Side-chain edits in a nanobody designed against transcription initiation factor IIB

This site on transcription initiation factor IIB from Nitrososphaerota poses a mixed chemical problem. Its helices present aliphatic and aromatic side chains among charged ones, and its loops offer polar backbone groups. A binder must cover the nonpolar surface without burying polar groups unpaired. All structures and binding effects described here are inferred by computation, not observed.

Target sequence: MNIKKGDLAACYRLLVKELDLKIPVVDSVQNVARIASKIGLSEKTKRHAIDILRRAEETKISAGKNPMALAATALYISCVIMGEGHTQRDFAEAANITEVTIRNRYKGLFALIKD

Starting nanobody sequence: QVQLVESGGGSVQAGGSLRLSCAASGYTVSDYLNGWFRQAPGKEREGVAALLGDDGSTYYADSVKGRFTVSLDNAKNTVYLQMNSLKPEDTALYYCAALNFEEDSPSGKGTYNYWGQGTQVTVSA

Numbering is sequential along each chain and follows no antibody scheme. Every edit is in the binder, and each mutant is made from and compared with the running best, initially the starting nanobody.

Here L33->M and T111->P are examined. Predicted binding is essentially unaffected. In CDR1, L33 lies against target F110, whereas methionine meets target V80. In CDR3, proline keeps threonine's contact with target V80 and trades target H86 for G85. One set of contacts apparently substitutes for another, and neither edit is kept.

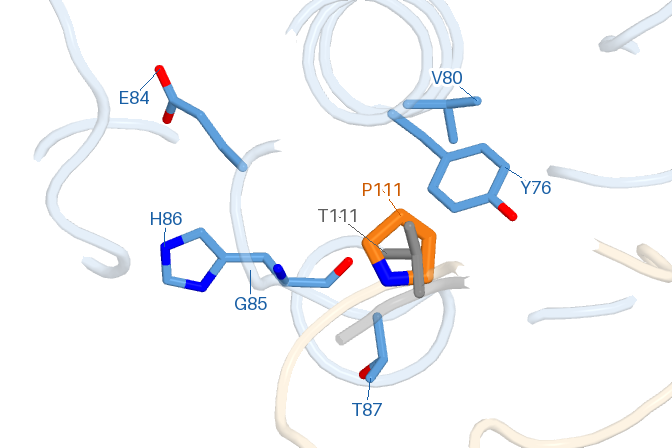
T111->P is shown with the old side chain gray, the new one orange, and target residues including V80, G85 and H86 blue. Here and below, any dashes link polar atoms that lie close in one sampled model; the text follows the consensus of the predictions, so the two can differ.

It seems that S57->D and D104->V, placed in the running best, are unfavorable to predicted binding. D57 retains serine's contacts with target F110 and K114 and adds a salt bridge to that lysine. V104 removes a negative charge near target E99 but finds no steady partner. Both look electrostatically helpful, so the contacts do not explain the decline, and the pair is dropped.

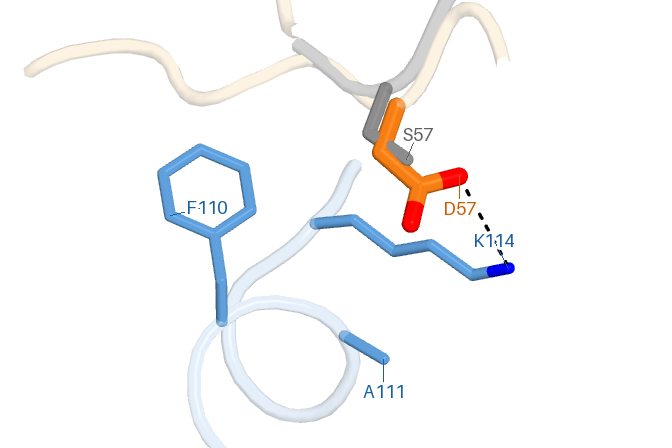
S57->D is shown beside target F110, A111 and K114.

The binder is altered by Y59->G and F101->K. Its modelled grip is thereby greatly loosened. In the running best, Y59 covers target I81 and I113, while F101 rests against target Y76 and Y106 and makes a backbone hydrogen bond to target Q88. The mutant cannot be placed reliably, plausibly because two rings are withdrawn from largely nonpolar patches, and it is discarded.

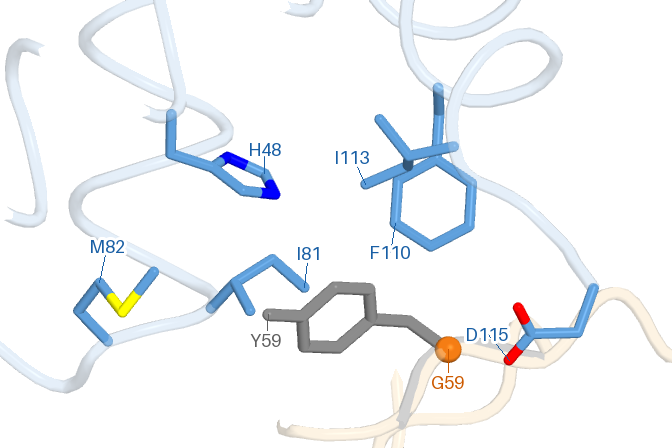
Y59->G is overlaid on the earlier design's pose, near target I81 and I113.

The set L52->E, L99->W, D104->S and K109->M is worth a look, because it severely impairs predicted binding. L52 ordinarily touches target K107 and F110, and L99 touches target V80. Charge at the first site or bulk at the second could disrupt packing, outweighing any relief from removing the acid near target E99. With no dependable structure the cause stays open, and the running best stands.

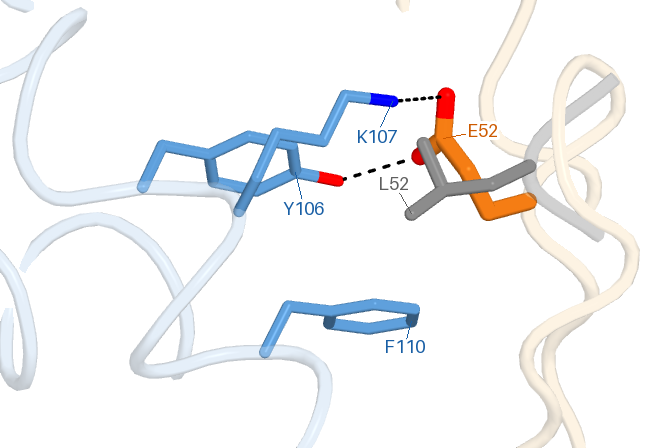
L52->E is shown with target Y106, K107 and F110.

Here L52->V and S105->V are examined. Computed binding is sharply diminished, and no clear binding mode emerges. Valine may be too short to replace L52 against target K107 and F110. It also lacks the hydroxyl of S105, which grazes the polar target residues T87, Q88, R89 and E99. Either edit could be responsible, and both are dropped.

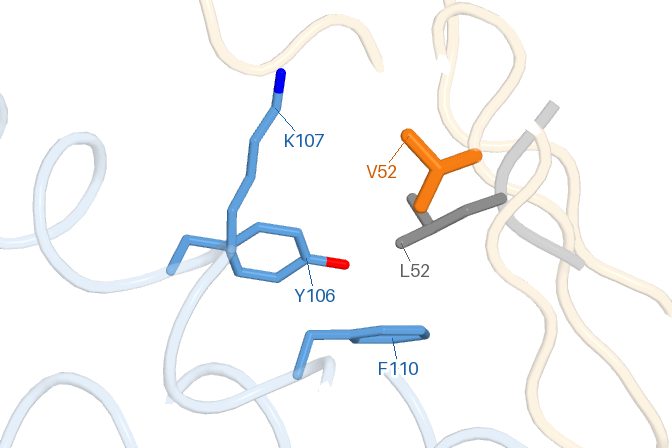
L52->V is shown with target Y106, K107 and F110.

It seems that S105->Y and P106->T are unfavorable to modelled binding. The tyrosine reaches target Q88, E99 and R103, while binder position 106 still has no steady contact. Elsewhere, target D115 loses its backbone hydrogen bond with binder T58 and its salt bridge with binder K65. The gain in CDR3 may come at the expense of that other edge, and the mutant is set aside.

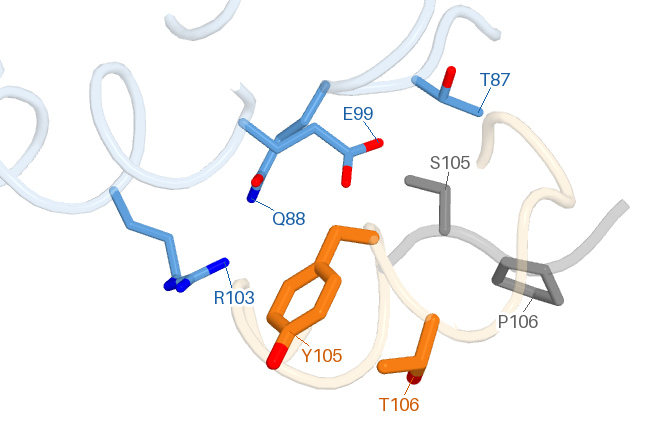
S105->Y and P106->T are shown with target Q88, E99 and R103.

The binder is altered by L33->V, S57->I, L99->N and F101->V. Its predicted hold is thereby much weakened, leaving its position uncertain. The edits shorten L33 at target F110, enlarge S57 near target K114, put a polar amide where L99 meets target V80, and remove the ring facing target Y76 and Y106. Lost nonpolar packing is a reasonable inference, and none is retained.

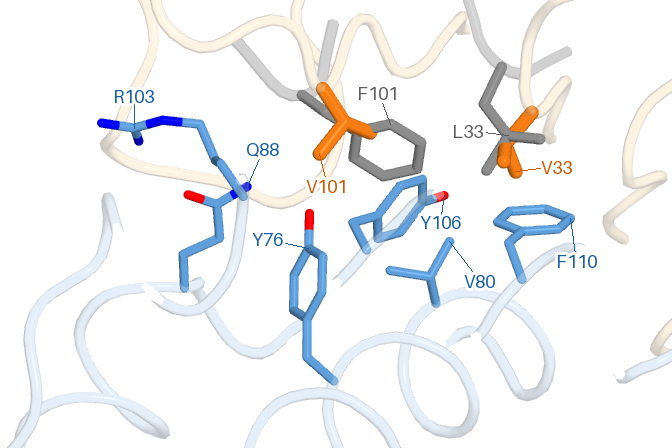
F101->V and L33->V are shown with target Y76, V80, Y106 and F110.

The combination of S57->H, T58->I, Y59->S and Y112->L merits a look, because it greatly impairs computed binding. No reliable complex results. Serine probably cannot cover target I81 and I113 as Y59 does, and leucine has no side-chain donor to offer the backbone of target V80, to which Y112 hydrogen-bonds. The other edits, beside target K114 and D115, may contribute. The running best is unchanged.

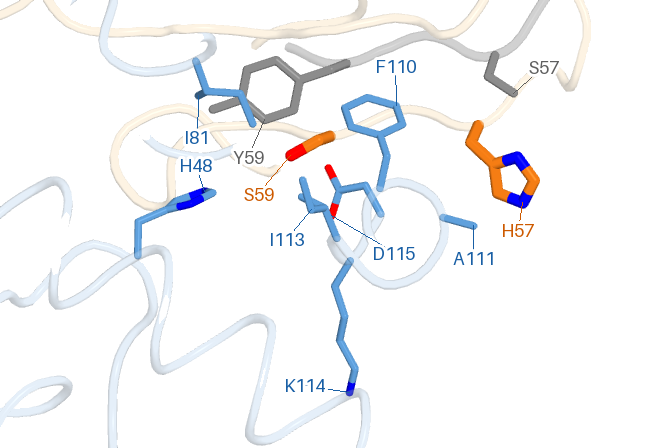
Y59->S and S57->H are shown with target I81, F110, I113 and K114.

Here Y32->K, D54->S, S105->T and T111->D are examined. Binding is predicted to be greatly diminished. Y32 has no steady contact and S105 only marginal ones, but D54 forms a salt bridge with target K107, and T111 lies against target V80 and H86. Losing that bridge or placing an acid beside valine could be costly, though the model is too uncertain to tell. All are discarded.

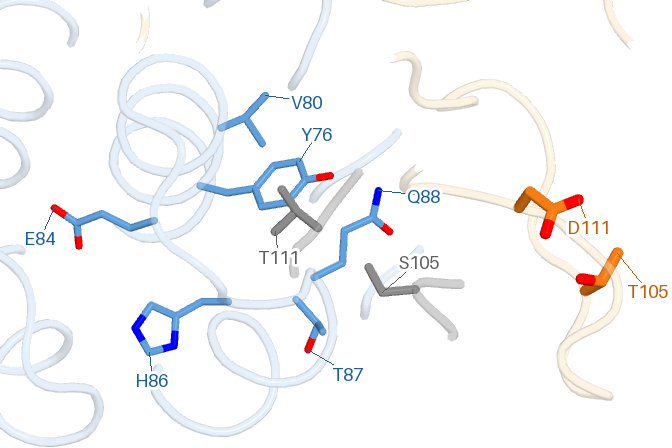
T111->D and S105->T are overlaid on the earlier design's pose, near target V80, H86 and Q88.

It seems that A50->Y, Y59->E, F101->M and E102->K are together unfavorable to predicted binding. Y50 meets target I81 and hydrogen-bonds to its backbone, M101 preserves phenylalanine's contacts, and K102 only grazes the target. However, E59 leaves target I81 and I113 for F110, and binder T58 and Y60 lose their contacts with target D115. Repulsion between the new acid and D115 is one possible cause. The mutant is not kept.

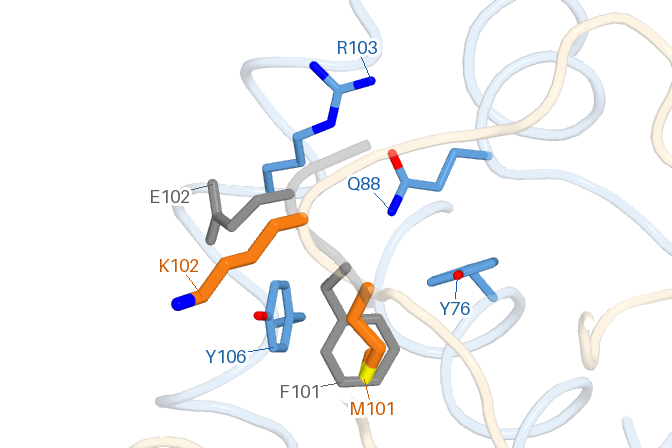
F101->M and E102->K are shown with target Y76, Q88, R103 and Y106.

The binder is altered by S105->T and K109->G. Its modelled grip is thereby kept about as it was. Where serine makes only glancing contact, T105 rests on target T87 and hydrogen-bonds to target E99 and the backbone of target Q88 and R89. G109 gives up a faint contact with target G85. The new bonds may merely replace bonds to water, and the running best stays.

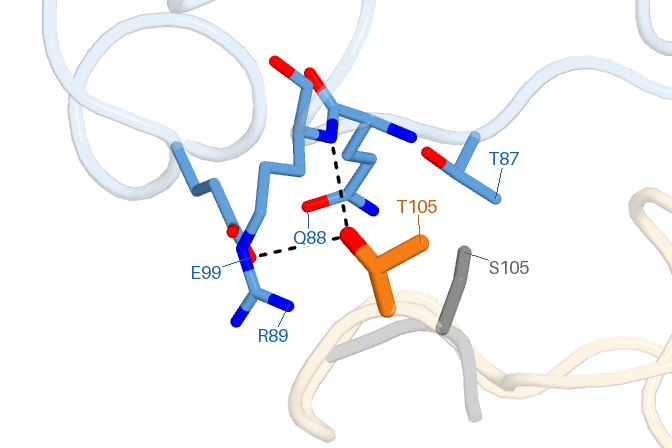
S105->T is shown among target T87, Q88, R89 and E99.

The pair D55->W and F101->W is worth a look, because it severely impairs predicted binding. D55 only brushes target K107, whereas F101 fits against target Y76 and Y106. An indole may be too large at either position, but no trustworthy structure is available to settle this. Neither edit is carried forward.

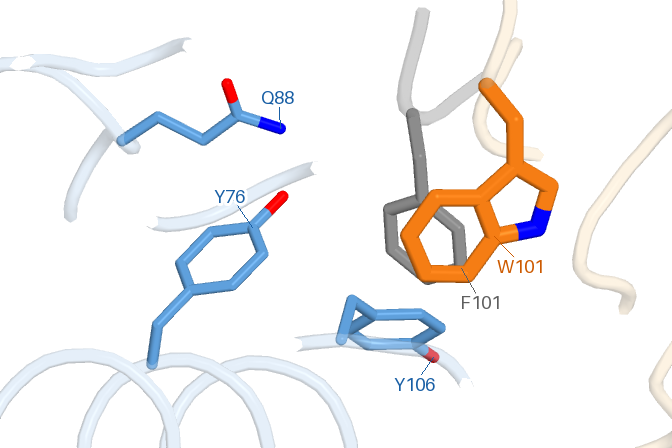
F101->W is overlaid on the earlier design's pose, near target Y76, Q88 and Y106.

Here Y59->F and F101->T are examined. Computed binding is diminished by them. F59 still covers target I81 and I113. T101 keeps the backbone hydrogen bond to target Q88 and the contact with target Y106, but no longer reaches target Y76. The lost ring is a plausible cause, although the missing hydroxyl at binder position 59 is not tested alone. Both edits are dropped.

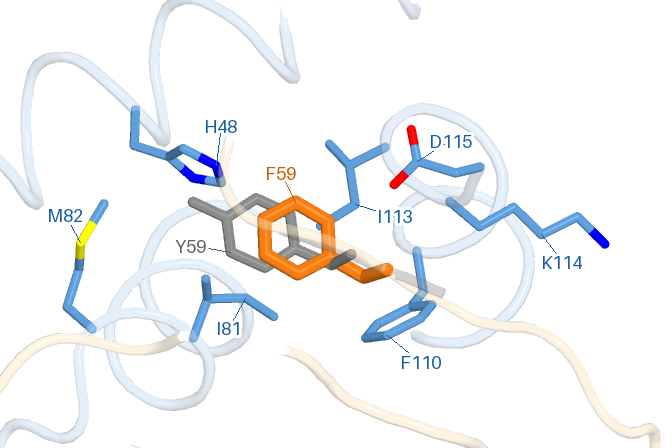
Y59->F is shown with target I81, F110 and I113.

It seems that T58->G and F101->Y, placed in the running best, are favorable to predicted binding. G58 keeps the backbone hydrogen bond with target D115, which needs no side chain. Y101 retains target Q88 and Y106 and exchanges target Y76 for K107. Binder L33 gains target V80 and Y106, and binder S105 bonds to the backbone of target Q88, while binder D54 loses its salt bridge and S57 its packing. Glycine's flexibility may let the interface resettle, but neither edit is isolated. This mutant becomes the running best.

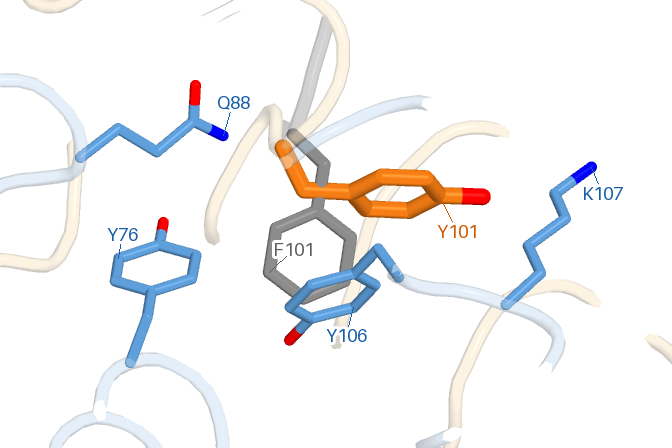
F101->Y is shown with target Y76, Q88, Y106 and K107.

The binder is altered by Y59->S and S107->G. Its computed grip is thereby greatly loosened, with no reliable placement on the target. Since S107 only skims target T87, removal of the Y59 ring from target I81 and I113 is the likelier cause, though glycine could also make CDR3 too mobile. The running best stands.

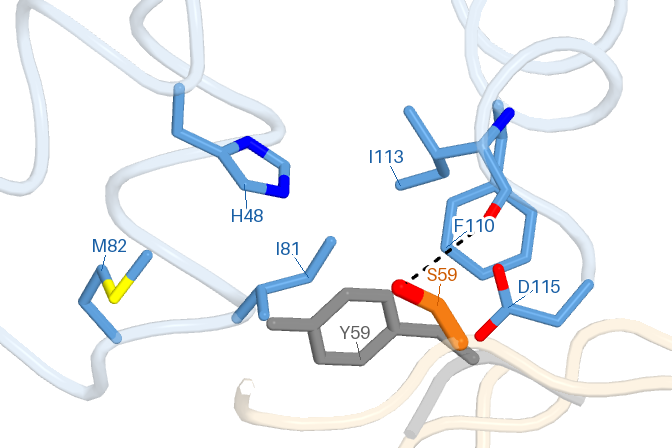
Y59->S is shown with target I81, F110 and I113.

The set L33->M, Y101->F, D104->E and T111->P deserves a look, because it improves predicted binding. D104 forms a salt bridge with target R103 but lies near the like charge of target E99. Glutamate, one methylene longer, instead lies against target Y76, T87 and Q88, hydrogen-bonding to Y76 and the Q88 backbone. The restored F101 regains target Y76, and binder E102 pairs with target R103. Meanwhile M33 keeps only target F110, binder S105 loses hydrogen bonds, and P111 holds target V80 but forfeits threonine's bonds to the backbone of target E84 and H86. Because L33->M with T111->P is neutral in the starting design, E104 is an attractive but unproven explanation. The mutant becomes the running best.

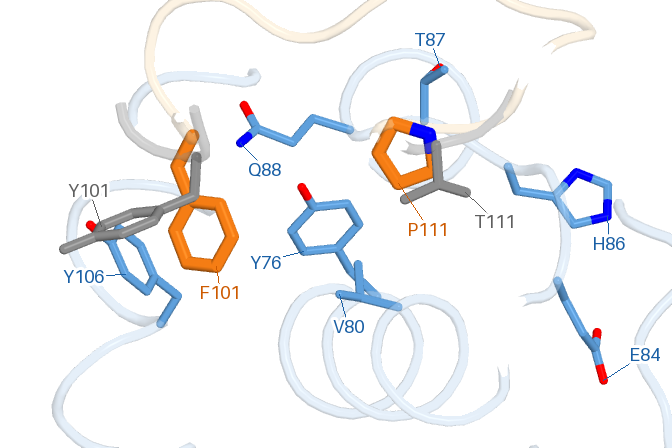
T111->P and Y101->F are shown with target Y76, V80, H86 and Y106.

Here P106->K and Y112->W are examined. Modelled binding is enhanced by them. Tryptophan, like tyrosine, rests on target V80 and hydrogen-bonds to its backbone, while K106 only grazes target R89. Binder M33 gains target V80, F101 reaches target R103, and E104 adds a hydrogen bond to target Q88. The broader ring or the release of proline's constraint may seat CDR3 better. Both edits enter the running best.

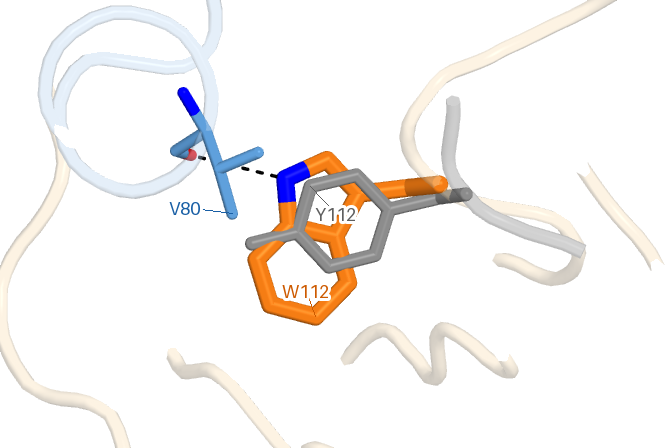
Y112->W is shown against target V80.

That mutant is the best design overall. It carries L33->M, T58->G, D104->E, P106->K, T111->P and Y112->W, and is predicted to bind far better than the start, through a confidently modelled interface.

Final sequence: QVQLVESGGGSVQAGGSLRLSCAASGYTVSDYMNGWFRQAPGKEREGVAALLGDDGSGYYADSVKGRFTVSLDNAKNTVYLQMNSLKPEDTALYYCAALNFEEESKSGKGPWNYWGQGTQVTVSA

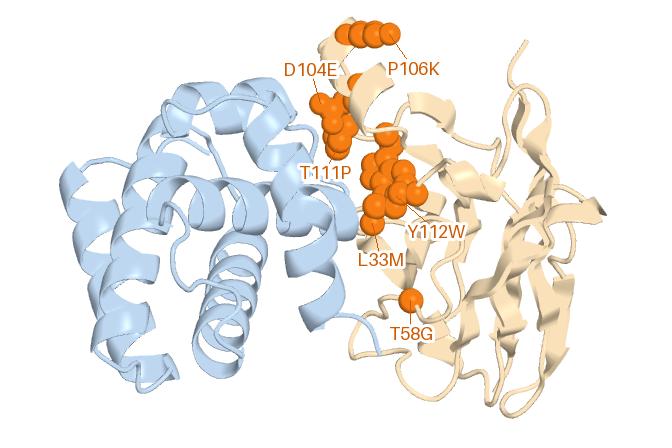
The final complex is shown with the target pale blue, the binder pale orange, and side chains that differ from the start as orange spheres.

The predictions favor a binder with three aromatic anchors: Y59 over target I81, F110 and I113; phenylalanine or tyrosine at position 101 against target Y106; and a ring with a hydrogen-bond donor at position 112, tryptophan in the best design, at target V80. Binder M33, L52, L99 and P111 complete the nonpolar cover of target V80 and F110. At the polar edges, the favored design uses E104 to reach target Y76 and Q88, a small hydroxyl-bearing residue at position 105 near target E99, and the backbone of G58 to hold target D115.

The predictions disfavor mutants with small or charged residues at binder position 59, nonaromatic residues or tryptophan at 101, or replacements for L52 and L99, although each such edit is tested only alongside others. An added salt bridge or hydrogen bond does not ensure better predicted binding, and every improved design preserves the aromatic anchors and both leucines.